# Editing a minibinder against a putative ester cyclase

The target is a putative ester cyclase from a Chloroflexota bacterium, possibly one domain of it: MSLQQNKAAIRRFYAEVINKGNLDAMADVFNYDAEMNTTAIPEDPEPEYGIDRLKPAFIKMREAFPGLQATIEDLFGEGDRVVARANFYGHLPGEPNTPGGKHLLWTSVDVFRMHKGKVAEQFGSQDNVHLLRDNGVVPLKVTKPITAMGSTTTGFSTFAPQNPAKGRGTGRSNS

The starting binder has 78 residues: MELVVTHKGERFRVEILEFNGFKIAVIEDERGNVKVFSLRRSKLVDPEDFPSEEEYYAYLITLHLDALDIYRRYKRRR

The binder's helix lies across a target sheet bearing F76, V83, V109 and F123, while its fourth strand runs beside target D127 and N128. Every structure and outcome here comes from prediction, with no affinity ever measured. Each variant is compared with the working design, the best so far.

## 1. A67D

What does A67D do in the binder's helix? It is predicted to be strongly deleterious. A67 rests against target F123 and G124, and with aspartate no reliable pose emerges. Burying a charge in this snug spot is probably costly.

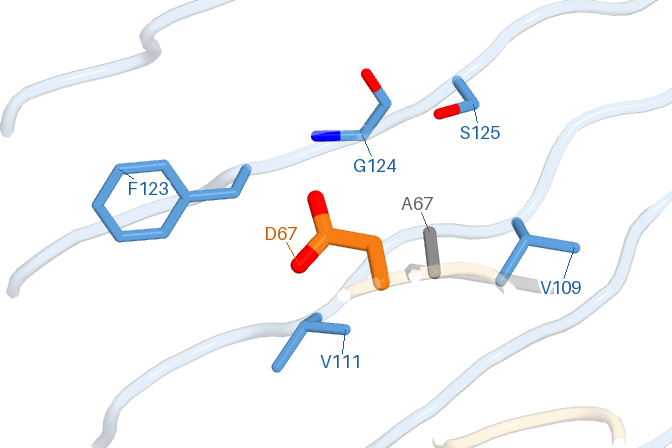
A67D near target F123 and G124, with the old side chain gray, the new one orange and target residues blue. Here and below, any dashes link polar atoms that lie close in one sampled model; the text follows the consensus of the predictions, so the two can differ.

## 2. Y59K

How does Y59K, earlier in the helix, fare? It scores far above the starting binder and becomes the working design. Y59 touched target F156, whereas lysine has no lasting partner. The pose shifts, and binder R13 leaves target V142 and I146. These lost contacts do not explain the gain.

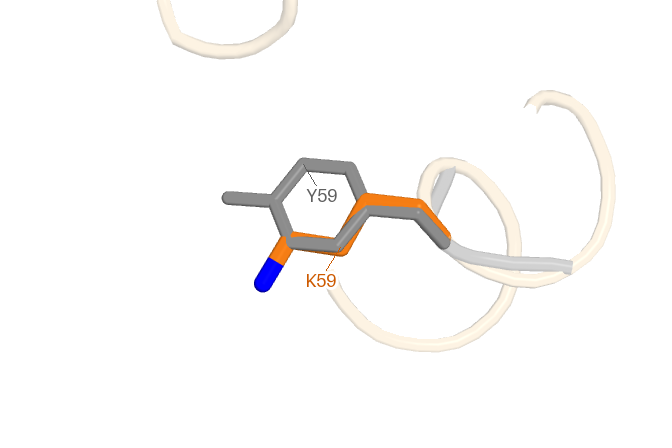
Y59K, with the old binder overlaid on the new pose and no target residue close enough to draw.

## 3. H64N

What about H64N, also in the helix? It underperforms in silico. Both side chains touch and hydrogen-bond to target S125. The smaller asparagine may fill the space less well, though the contacts offer no clear explanation.

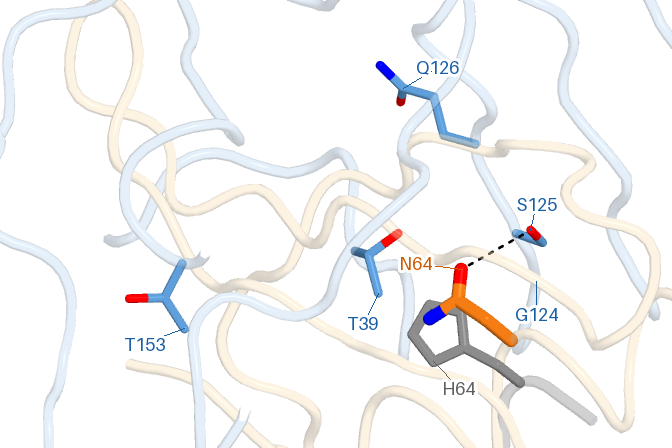
H64N near target G124, S125 and Q126.

## 4. A67T

How does the helix respond to A67T? The edit is predicted to be neutral and is not kept. Threonine retains alanine's contacts with target F123 and G124 and adds V109 and S125, while binder I70 loses F123. A small, uncharged side chain apparently fits.

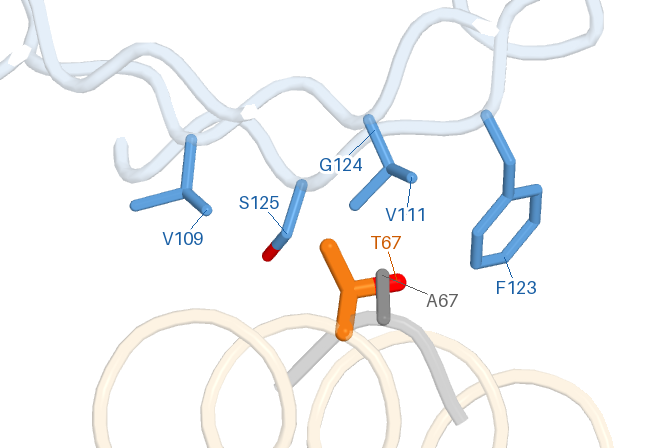
A67T among target V109, F123, G124 and S125.

## 5. V14I, V36Q, S42A, A67L

What happens with V14I and V36Q in the strands, S42A in a loop and A67L in the helix? The variant comes out far behind in the prediction, with no dependable pose. V14 had no steady partner, but V36 touched target V129 and L132, and S42 bonded to the backbone of target N37. Polarity at 36 or crowding at 67 could be responsible; neither is isolated.

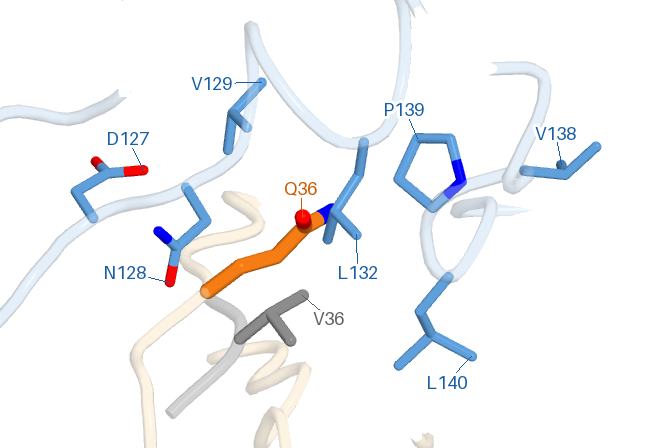
V36Q near target N128, V129 and L132.

## 6. R78L

Does R78L, at the binder's C-terminus, matter? It scores level with the working design, which stays. Arginine and leucine both lean on target F76, suggesting that this contact needs no positive charge.

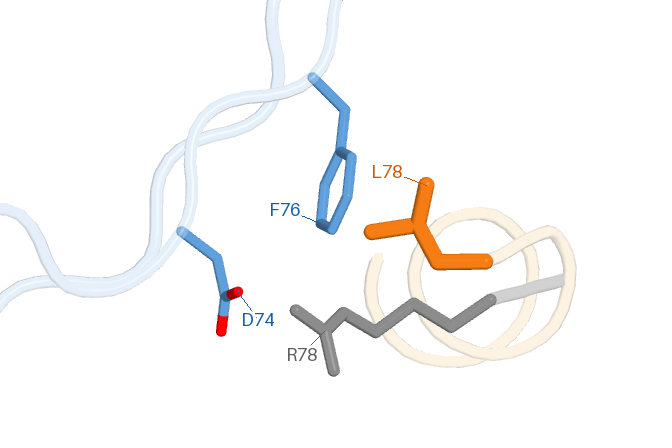
R78L beside target D74 and F76.

## 7. R40Q

What follows from R40Q, in the loop after the fourth strand? The variant scores below the working design. Arginine touched target P42, while glutamine touches T39. As the pose shifts, binder K43 leaves target Y49 and approaches target R53, where like charges may repel.

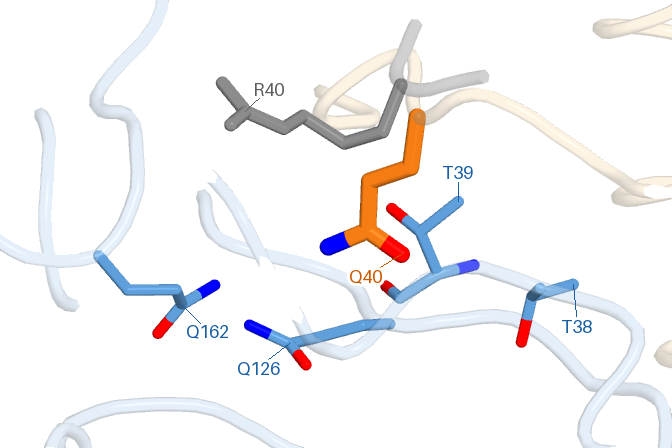
R40Q near target T38 and T39, with the old binder overlaid on the new pose.

## 8. Y71W

What does the helix edit Y71W bring? It underperforms badly in silico. Y71 lies against target F76, V83 and V109 and hydrogen-bonds to D74 and R85. Tryptophan keeps the nonpolar contacts and the D74 bond but loses the bond to R85. Tyrosine's hydroxyl can both donate and accept hydrogen bonds, whereas tryptophan's NH only donates, which may explain the drop.

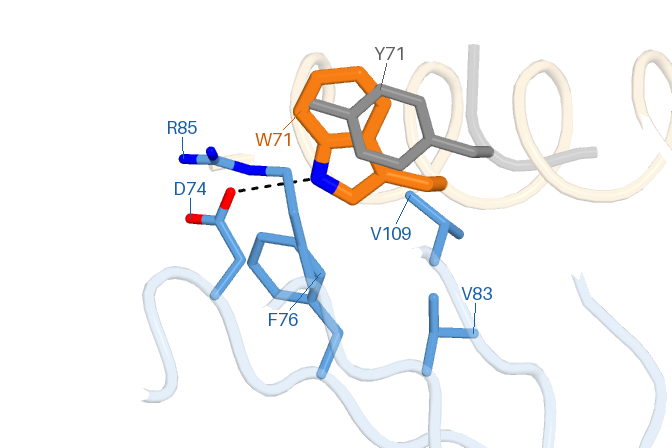
Y71W among target D74, F76, V83, R85 and V109.

## 9. L17R, E18D, V34S, V36E

How do the strand edits L17R, E18D, V34S and V36E fare together? They are predicted to be strongly deleterious. Positions 17 and 18 lack steady contacts either way, and 34 loses faint ones. E36 forms a salt bridge with target R133 but gives up valine's backbone bonds to D127 and N128 and its contacts with V129 and L132. That trade is a plausible cause, though not an isolated one.

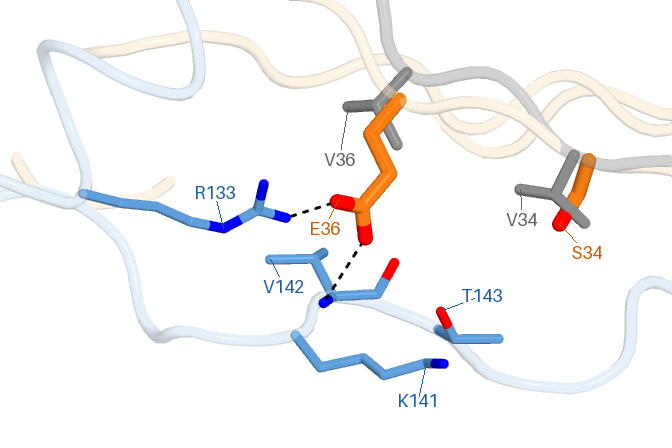
V36E and V34S near target R133 and V142, with the old binder overlaid on the new pose.

## 10. Y74M

What of Y74M, late in the helix? It comes out behind in the prediction. Methionine still touches target F76, E78 and V83 and adds G77, but loses R81 and tyrosine's hydrogen bond to E78. A ring with a polar tip seems better suited to this mixed surface.

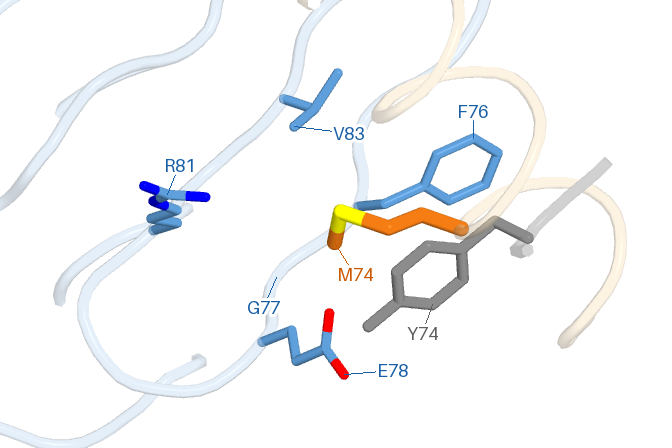
Y74M near target F76, E78, R81 and V83.

## 11. L68A

How does L68A, in mid-helix, turn out? It scores far below the working design. Leucine nestles against target V109 and S125, and with alanine the complex has no convincing pose. The shorter side chain probably leaves a gap in the hydrophobic core of the interface.

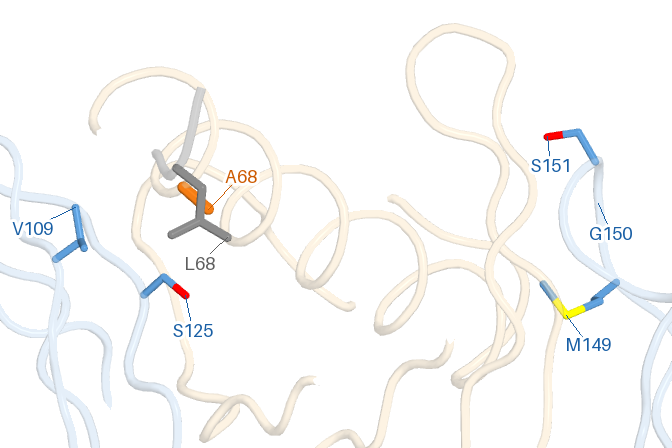
L68A near target V109 and S125.

## 12. E15R, N20G, H64F, A67L

What comes of combining E15R in a strand, N20G in a loop, and H64F and A67L in the helix? The set underperforms severely in silico, yielding no trustworthy pose. E15 and N20 had little or no target contact. Phenylalanine cannot make histidine's hydrogen bond to target S125, and leucine may crowd target G124, but their effects cannot be separated.

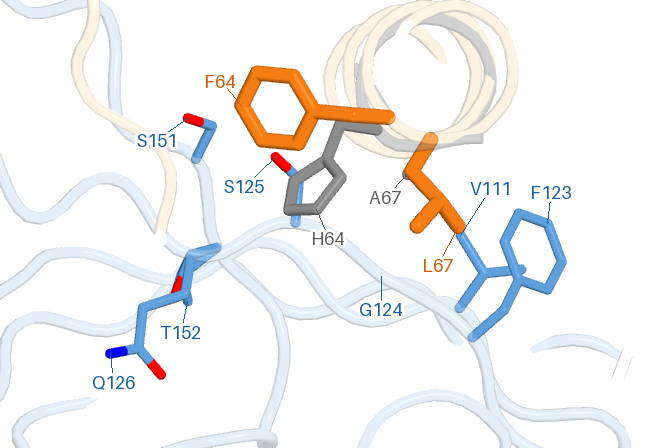
A67L and H64F near target F123, G124 and S125, with the variant overlaid on the earlier pose.

## 13. V4D, V36N, A67Q, Y71F

And the strand edits V4D and V36N with the helix edits A67Q and Y71F? This variant scores far lower, and its pose is unresolved. V4 had no regular partner. The other edits put polarity beside target V129, add bulk over G124 and remove the hydroxyl that bonded to D74 and R85. Any of these could contribute.

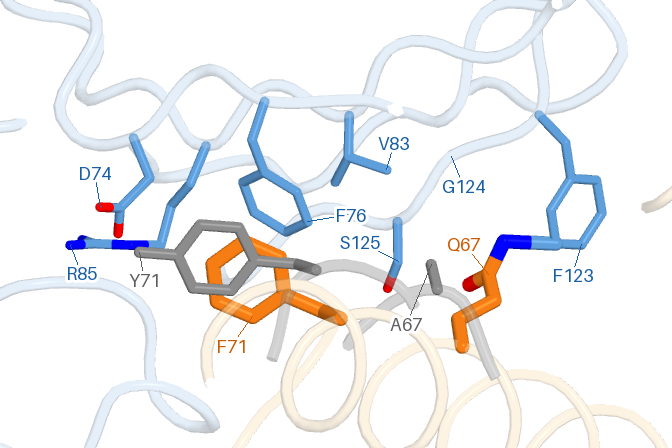
Y71F and A67Q near target D74, R85, F123 and G124.

## 14. V36L

What does V36L do in the fourth strand? It is predicted to be deleterious. Leucine retains only target V129, losing L132 and the backbone bonds to D127 and N128. The longer side chain may hold the two backbones apart.

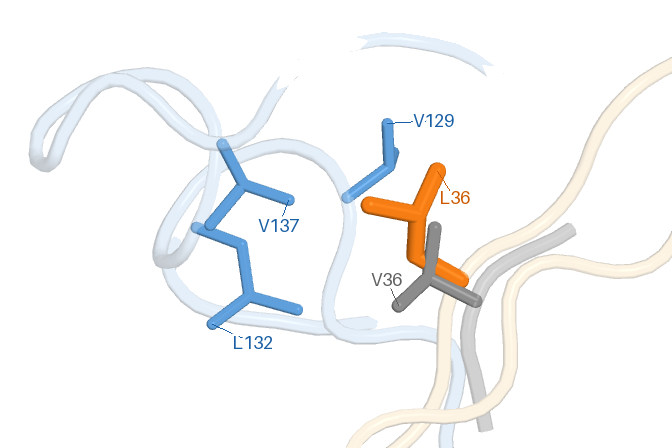
V36L near target V129 and L132, with the old binder overlaid on the new pose.

## 15. E15Q, N33M, F37T, R77H

Where do the strand edits E15Q, N33M and F37T land, together with R77H in the helix? They come out far behind in the prediction. Positions 15 and 33 contribute little contact. T37 gains a bond to the backbone of target Q126, but H77 loses arginine's salt bridge to target E78, and binder V36 and S38 lose bonds to target D127 and N128, respectively. The losses may outweigh the gain, with no single edit identifiable as the cause.

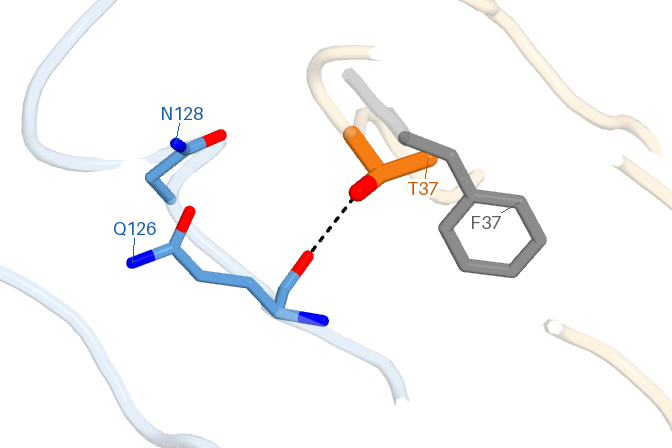
F37T near target Q126 and N128, with the old binder overlaid on the new pose.

## 16. V36A

What does V36A do in the fourth strand? It outperforms the working design in silico and replaces it. Alanine keeps backbone bonds to target D127 and N128 and contact with V129, while losing L132. Binder F19 gains target L131 and N135, and binder R13 regains target I146. Given leucine's result, a smaller side chain plausibly lets the sheet settle more comfortably.

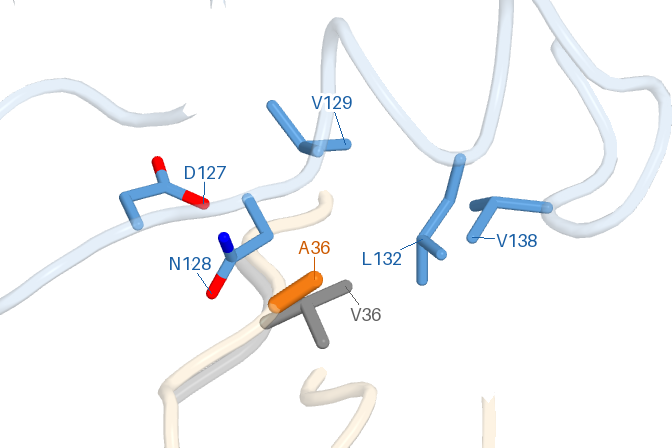
V36A near target D127, N128, V129 and L132.

## 17. I24Y, S38L, R41K, S42V

How do I24Y and S38L in the strands combine with R41K and S42V in the loop? They are predicted to be beneficial, and all four carry forward. Y24 keeps isoleucine's contacts with target N128 and L132 and adds a hydrogen bond to N128. L38 keeps the backbone pairing with target Q126 and also rests against it. K41 loses bonds to target T39 and P45, and V42 trades a bond to target N37 for contact with T38. Closer packing may help, but the credit belongs to the set.

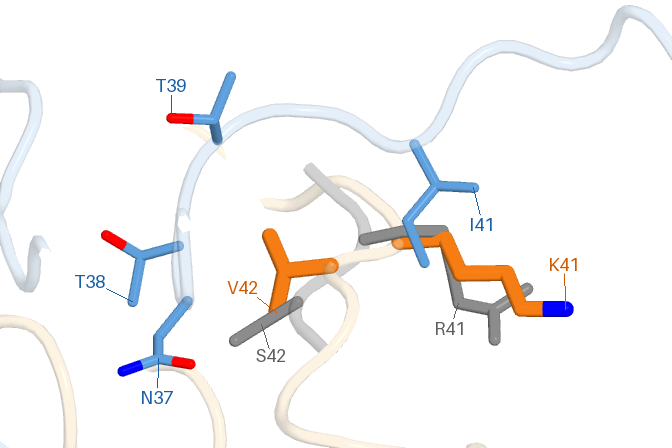
R41K and S42V near target N37, T38 and T39, with the old binder overlaid on the new pose.

## 18. Y24Q

What changes with Y24Q, in the third strand? The prediction is essentially unchanged, so tyrosine stays. Glutamine still hydrogen-bonds to target N128 and touches L132, suggesting that the ring is dispensable.

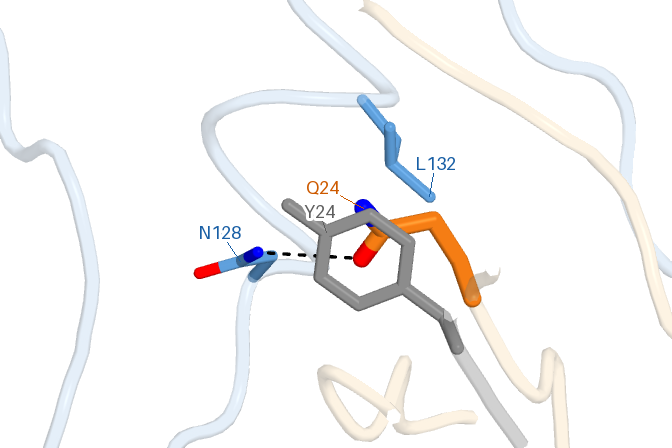
Y24Q beside target N128 and L132.

## What this target asks of a binder

The best design carries I24Y, V36A, S38L, R41K, S42V and Y59K, and scores far above the start, with a confidently predicted interface: MELVVTHKGERFRVEILEFNGFKYAVIEDERGNVKAFLLRKVKLVDPEDFPSEEEYYAKLITLHLDALDIYRRYKRRR

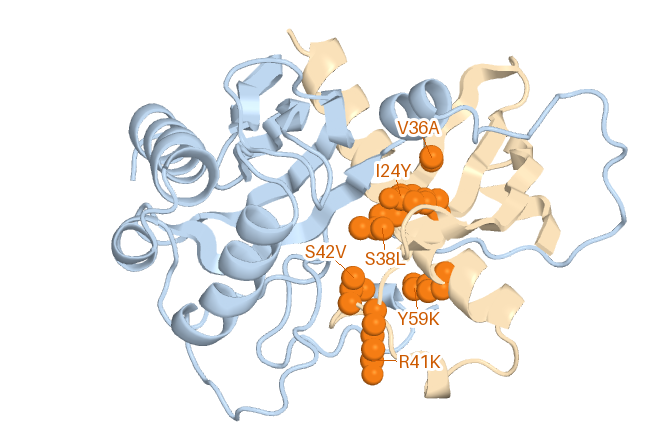
The final complex, with the target pale blue, the binder pale orange and side chains that differ from the start as orange spheres.

Along the binder's helix, the predictions favor histidine at 64 against target S125, a small uncharged residue at 67 over F123 and G124, and leucine at 68 against V109. They prefer tyrosine at 71, bridging target D74 and R85, and at 74, beside target F76 and E78. Lysine outscores tyrosine at 59, for unclear reasons.

In the binder's sheet, they favor backbone pairing with target Q126 to N128, alanine at 36, and either tyrosine or glutamine at 24 to reach target N128. Arginine is preferred over glutamine at loop position 40, while 78 accepts arginine or leucine.

The predictions discourage aspartate at 67, shrinking 68, tryptophan at 71 and extra bulk at 36. Polar residues at 36 and large ones at 67 also look unfavorable, though they appeared only alongside other edits.